User: The target is large ribosomal subunit protein eL13 from a Candidatus Bathyarchaeota archaeon: MSKAEAPKPIVSRRIGASFKTRIGRGFSIEELREVGLSVTEARKLGIYVDERRKSKHPENVEALKSWLKNTIKKA

The starting antibody Fv, with heavy (HC) and light (LC) chains each numbered sequentially, is: VH: QVQLVQSGAEVKKPGASVKVSCKASGYDSDFSNIHWVRQAPGQGLEWMGEIKLYLGTANYNEKFNTRVTMTRDTSTSTVYMELSSLRSEDTAVYYCVLMYYDESSGLKFYWGQGTTVTVSS VL: DIQLTQSPSFLSASVGDRVTITCSASTSFDYFEWYQQKPGKAPKLLIYTADNLQSGVPSRFSGSGSGTEFTLTISSLQPEDFATYYCHQEYDGTNTFGQGTKLEIK

This is the structural model for those sequences.
Amino acid sequence: MSKAEAPKPIVSRRIGASFKTRIGRGFSIEELREVGLSVTEARKLGIYVDERRKSKHPENVEALKSWLKNTIKKA
Amino acid sequence: QVQLVQSGAEVKKPGASVKVSCKASGYDSDFSNIHWVRQAPGQGLEWMGEIKLYLGTANYNEKFNTRVTMTRDTSTSTVYMELSSLRSEDTAVYYCVLMYYDESSGLKFYWGQGTTVTVSS
Amino acid sequence: DIQLTQSPSFLSASVGDRVTITCSASTSFDYFEWYQQKPGKAPKLLIYTADNLQSGVPSRFSGSGSGTEFTLTISSLQPEDFATYYCHQEYDGTNTFGQGTKLEIK
Repeated sequence: MSKAEAPKPIVSRRIGASFKTRIGRGFSIEELREVGLSVTEARKLGIYVDERRKSKHPENVEALKSWLKNTIKKA
Repeated sequence: QVQLVQSGAEVKKPGASVKVSCKASGYDSDFSNIHWVRQAPGQGLEWMGEIKLYLGTANYNEKFNTRVTMTRDTSTSTVYMELSSLRSEDTAVYYCVLMYYDESSGLKFYWGQGTTVTVSS
Repeated sequence: DIQLTQSPSFLSASVGDRVTITCSASTSFDYFEWYQQKPGKAPKLLIYTADNLQSGVPSRFSGSGSGTEFTLTISSLQPEDFATYYCHQEYDGTNTFGQGTKLEIK
């Protein structure tokens, strides 16, 4: 059962004097490197990628790791 | 205490195959990749490919794509690189390299001791 | 067809000198690293992601660059720094090394 949809990342943006999180379009390349994936490999797995994002959020990396462990079986 | 221990030196004839092993221990992430890099005598470093430890899939340098196979055995924490149709120019030291991201200390590369492969008639 | 061209291929210098090695990339990249290799030894990572000093590497080493041009600088050369230096690039999973720069004692 490896058909579950990949999570979408969170991103931060300024709203007034504070920062809020929102759902981003895709994971940054830095977030992908921490789980060992290139852009092409991530997209083949159904992971959303935003090549323009430069940020790395630990929450996003943990979400990817959890999704990979729970959805994609180890070979 | 990350360690990568490679199999011993090999002497092969042209046309044969070689399979080099790399046993990786002492790290705590399923999400590391093992790269293979070779260095011919007196020459620079040449990337051959990588295997994703979690997925078991490999990504090869196009130069070697038809001749190289990278596999893993999770039960023994060992990866393998097999190079077929050997030629004299394949004489080199072959390294396995663990790329490991440590959030507190950054990117780490751990190199095996190298395996000398000599291809001669 | 990804290429990394290092300059110079050879460099002769004295202890205490400031040394600069450059690397020119032919295409886009995701990541850029500098390595040091001593004879008979495996390479050692010095700089990752263009300008981040690896843990345990002396602060006399620094990396910089933008676009397709990158530099490794050793601010005051020490006897243990005589080695061969390689740049490395990763682009969408493809890894490429420069041809190397041999740094020798003058």

Expert: Every structure here, and every gain, loss or tie in binding, is computed rather than measured.

User: Is LC G93Q an improvement over the starting design?

Expert: No, it's predicted to be on par. In CDR-L3, glycine only grazes target S38, whereas glutamine reaches far enough to hydrogen-bond to target E41. Despite that extra bond, the start remains the working design.

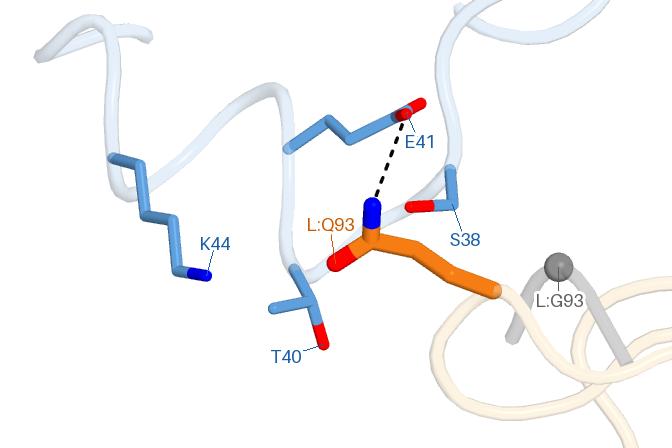
LC G93Q near target S38, T40, E41 and K44, with the old side chain gray, the new one orange and target residues blue. Here and below, any dashes link polar atoms that lie close in one sampled model; the text follows the consensus of the predictions, so the two can differ.

User: Is HC M99Q/LC G93N a tighter or a looser binder?

Expert: Neither; its predicted affinity matches the working design's. LC N93 adds a hydrogen bond to target S38, while glutamine in CDR-H3 gives up most of methionine's packing against target R33. The effects may cancel, or both may be small.

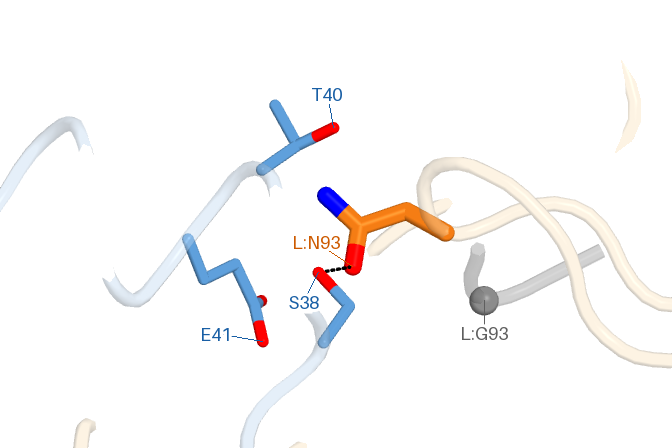
LC G93N with target S38, T40 and E41.

User: Is HC L107V harmful or helpful?

Expert: Neither, according to the predictions. Valine rests against target R33, which this CDR-H3 leucine only brushes. Elsewhere, two hydrogen bonds to the target backbone disappear, and HC D30 switches its salt bridge from target K74 to K69.

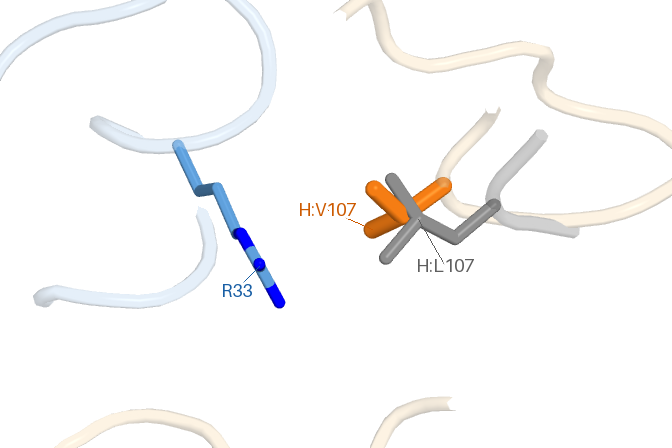
HC L107V beside target R33.

User: Rank HC L107G against the working design: which binds more strongly?

Expert: The working design, as modelled. Glycine makes no lasting target contact, and HC D30 and Y54 both lose contact with target K74. Since leucine itself touches so little, the cost may come from a floppier loop.

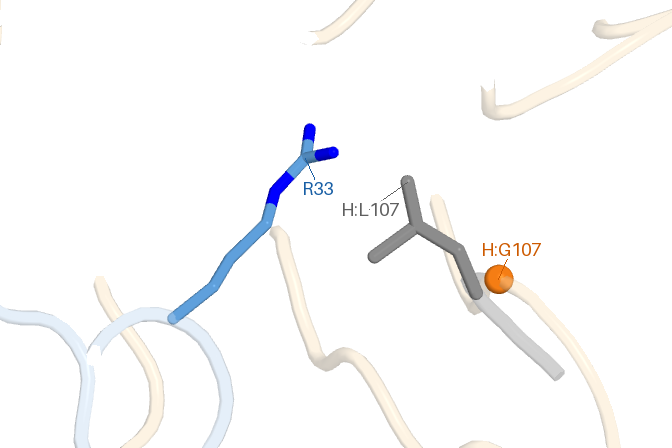
HC L107G beside target R33.

User: Does LC Y31Q improve on the working design?

Expert: No, it's computed to be level. The CDR-L1 tyrosine hydrogen-bonds to the backbone of target I29 and E30 and packs against I29 and R33. Glutamine keeps only the R33 contact, so those hydrogen bonds seem dispensable.

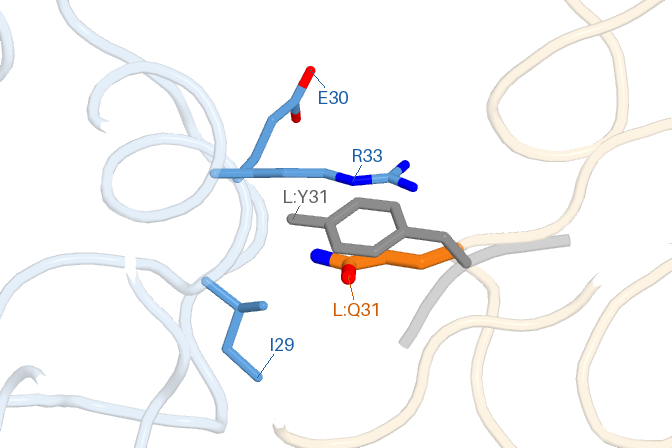
LC Y31Q with target I29, E30 and R33.

User: Does LC E33L bind more tightly or more loosely?

Expert: More loosely, the prediction says. This CDR-L1 glutamate forms a salt bridge with target R33, as does LC E90. The variant cannot be placed reliably, so its contacts are unknown, but leucine probably leaves the arginine's charge less well balanced.

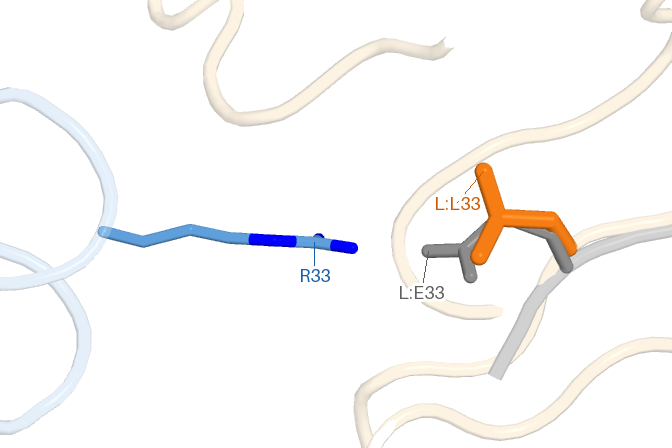
LC E33L near target R33, with the variant laid onto the earlier design's pose.

User: Does HC L107W/LC G93N hurt or help?

Expert: It's predicted to help, and becomes the working design. Tryptophan lays its broad ring against target R33 and E34, where leucine only skims R33. LC N93 hydrogen-bonds to target S38, and HC N59 to target E41. Neither change appears alone, so the credit belongs to the pair.

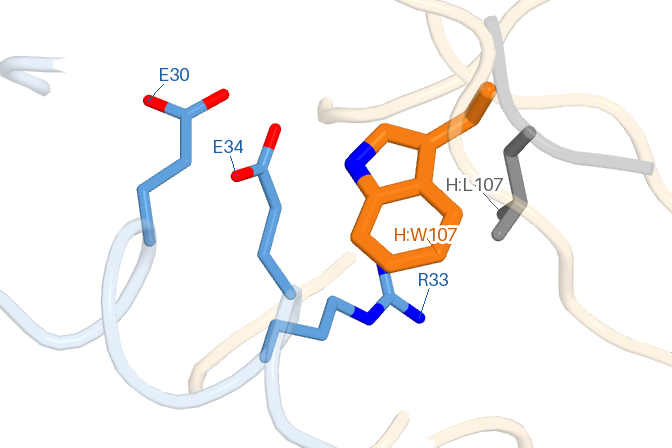
HC L107W with target E30, R33 and E34.

User: Which binds more strongly, LC Y31L or the working design?

Expert: The variant is expected to, and it is carried forward. Leucine drops tyrosine's hydrogen bonds but still packs against target I29 and R33. Nearby, LC F29 settles against target I29, and LC D30 gains a salt bridge to target K54. Given glutamine's tie, a compact nonpolar side chain seems to suit this patch best.

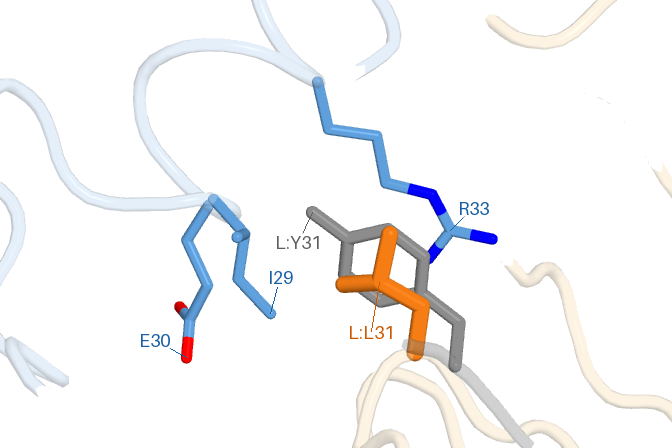
LC Y31L with target I29, E30 and R33.

User: Is HC Y101T an improvement?

Expert: No, it's a large predicted setback. The CDR-H3 tyrosine packs against target E34 and K56 and hydrogen-bonds to K56. Threonine keeps only the E34 contact, presumably being too short to reach the lysine.

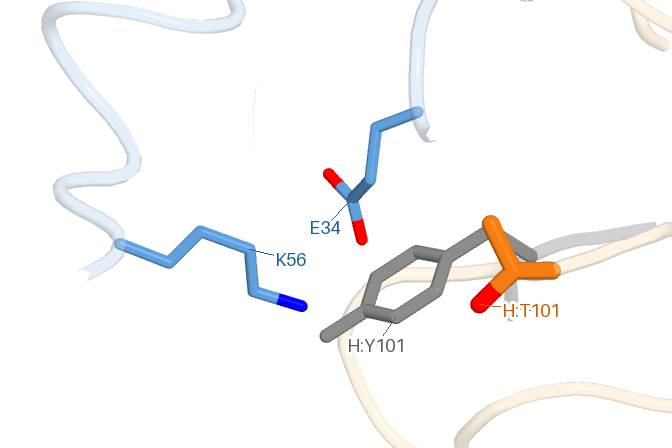
HC Y101T with target E34 and K56.

User: Is LC T49D tighter or looser?

Expert: Much looser, as computed. The CDR-L2 threonine lies against target E30. The variant has no trustworthy modelled placement, but aspartate would put one negative charge beside another, making repulsion a likely cause.

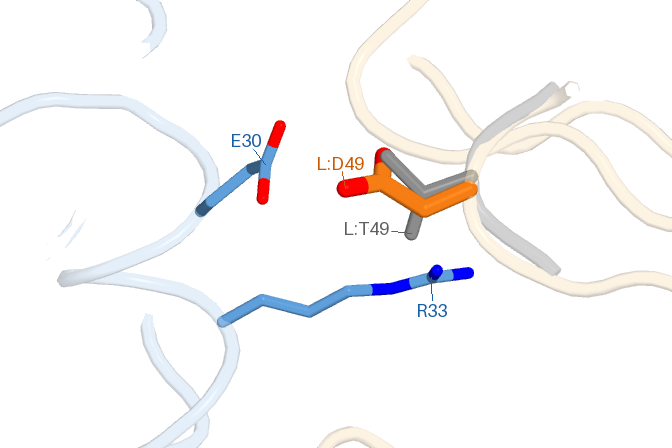
LC T49D near target E30 and R33, with the variant laid onto the earlier design's pose.

User: Is HC D30Q/M99Q harmful or helpful?

Expert: Very harmful, by prediction. In CDR-H1, aspartate packs against target K74 and forms a salt bridge with it, while neutral glutamine merely brushes target K69. HC Q99 also loses methionine's contact with target R33. Either loss could matter, and this step doesn't separate them.

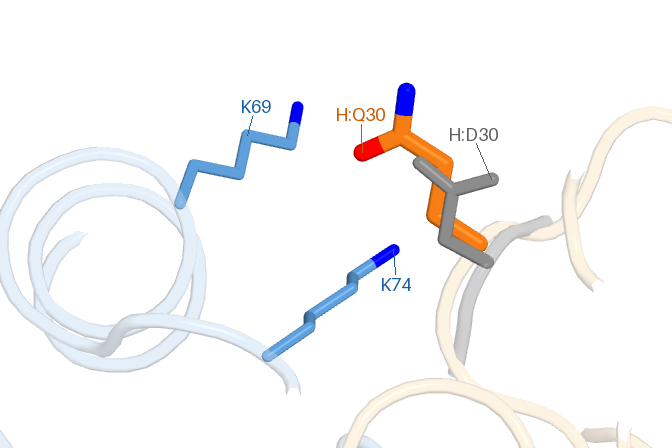
HC D30Q with target K69 and K74.

User: How does HC Y101Q rank against the working design?

Expert: The working design is predicted to bind far more strongly. Glutamine packs against target E34 and adds a hydrogen bond to it but, like threonine, loses target K56. Both results suggest that this position needs tyrosine's ring and reach to span the two residues.

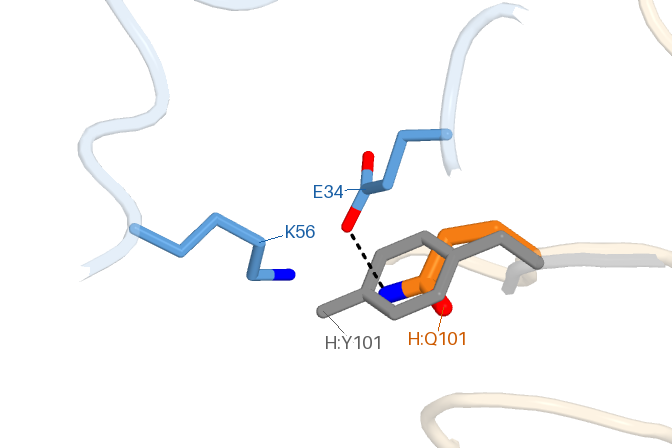
HC Y101Q with target E34 and K56.

User: Is HC W107Q an improvement?

Expert: No, it's modelled as a tie, so tryptophan stays. Glutamine loses the packing against target R33 and E34, and HC Y101 loses its hydrogen bond to target K56. HC F109 now contacts target R33, which may compensate. Neither the tryptophan nor that single bond looks essential.

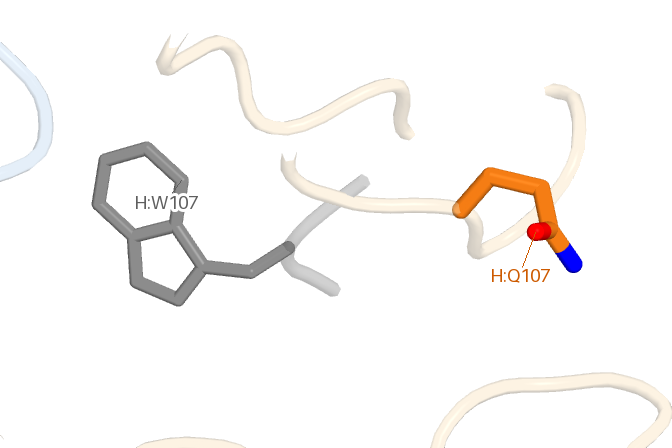
HC W107Q, with the old binder laid onto the new pose and no target residue close enough to draw.

User: Does HC K52R tighten or loosen binding?

Expert: Neither; expected affinity is about the same, and lysine stays. Both side chains in this CDR-H2 position form a salt bridge with target E41 and hydrogen-bond to the backbone of target G36. Arginine adds packing against target G36 and L37, while HC N33 loses its bond to G36. The shared positive charge may be what counts.

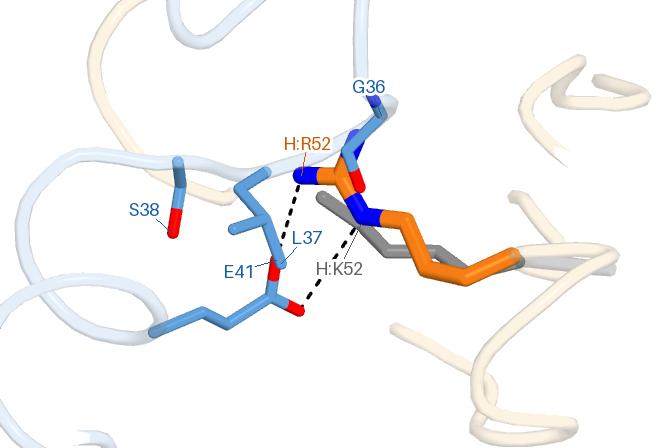
HC K52R with target G36, L37, S38 and E41.

User: Is HC L55Y harmful or helpful?

Expert: Helpful, the prediction indicates, and it joins the working design. The CDR-H2 leucine packs only against target L37. Tyrosine covers target G36, L37 and I72 and hydrogen-bonds to the backbone of V35, so it plausibly fills this nonpolar patch better while anchoring its hydroxyl. HC D30 also gains a salt bridge to target K69.

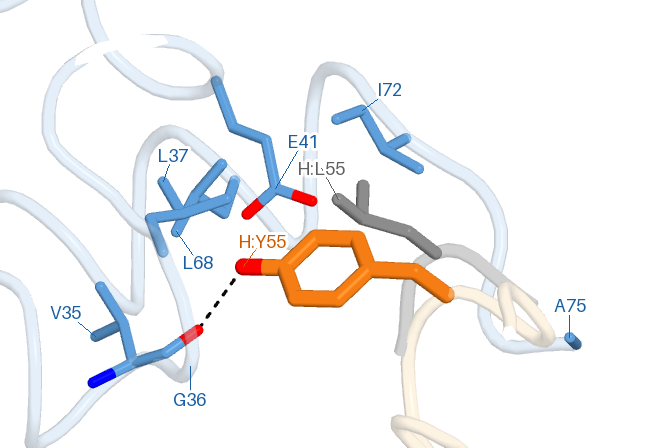
HC L55Y with target V35, G36, L37, E41, L68, I72 and A75.

User: Rank HC T57I/M99Q against the working design.

Expert: The working design is computed to bind more strongly. In CDR-H2, threonine has no stable target contact, and isoleucine only grazes target E41. HC Q99 weakens the packing against target R33. HC Y54 also loses packing against target K69 and I72, and HC Y101 against target K56. The blame can't be assigned to either change alone.

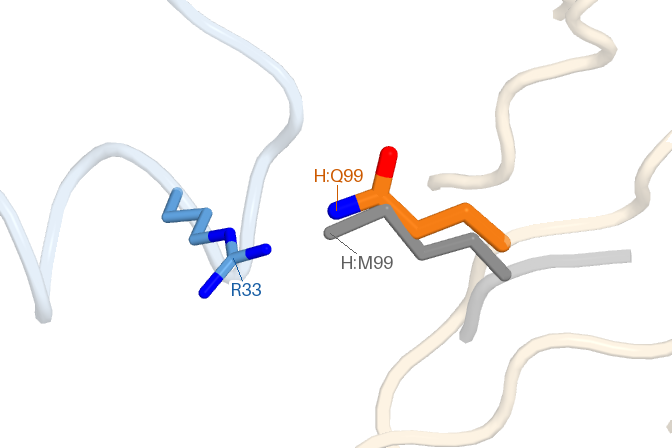
HC M99Q beside target R33.

User: Which design is best overall?

Expert: The one carrying HC L55Y/L107W and LC Y31L/G93N. It is predicted to bind far better than the start, with a confidently modelled interface.

Its sequence is: VH: QVQLVQSGAEVKKPGASVKVSCKASGYDSDFSNIHWVRQAPGQGLEWMGEIKLYYGTANYNEKFNTRVTMTRDTSTSTVYMELSSLRSEDTAVYYCVLMYYDESSGWKFYWGQGTTVTVSS VL: DIQLTQSPSFLSASVGDRVTITCSASTSFDLFEWYQQKPGKAPKLLIYTADNLQSGVPSRFSGSGSGTEFTLTISSLQPEDFATYYCHQEYDNTNTFGQGTKLEIK

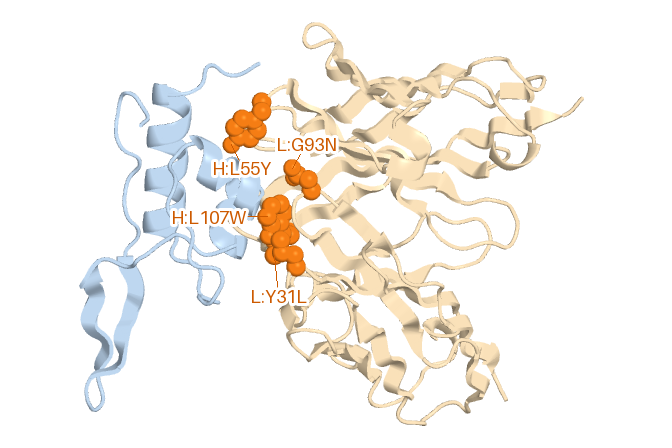
The final complex, with the target pale blue, the binder pale orange and side chains that differ from the start as orange spheres.

User: What does this target want from a binder?

Expert: The predictions favor matched charges alongside nonpolar packing. Target R33 takes acidic partners at LC E33 and E90, with HC M99 and LC L31 against its side chain. Target E41 pairs with lysine or arginine at HC 52, and target K69 and K74 with an acid at HC 30.

They also favor tyrosine at HC 101 to span target E34 and K56, tyrosine at HC 55 over target L37 and I72, and leucine at LC 31 against target I29. HC F31 and Y54 pack around target K69, and LC D92 hydrogen-bonds to target S38 and T40, though no step tests these three. HC 107 and LC 93 tolerate several side chains.

The predictions argue against an acid at LC 49 beside target E30, losing the charge at LC 33, shortening HC Y101, and glycine at HC 107. HC M99Q also deserves caution, although it only ever appears paired with another change.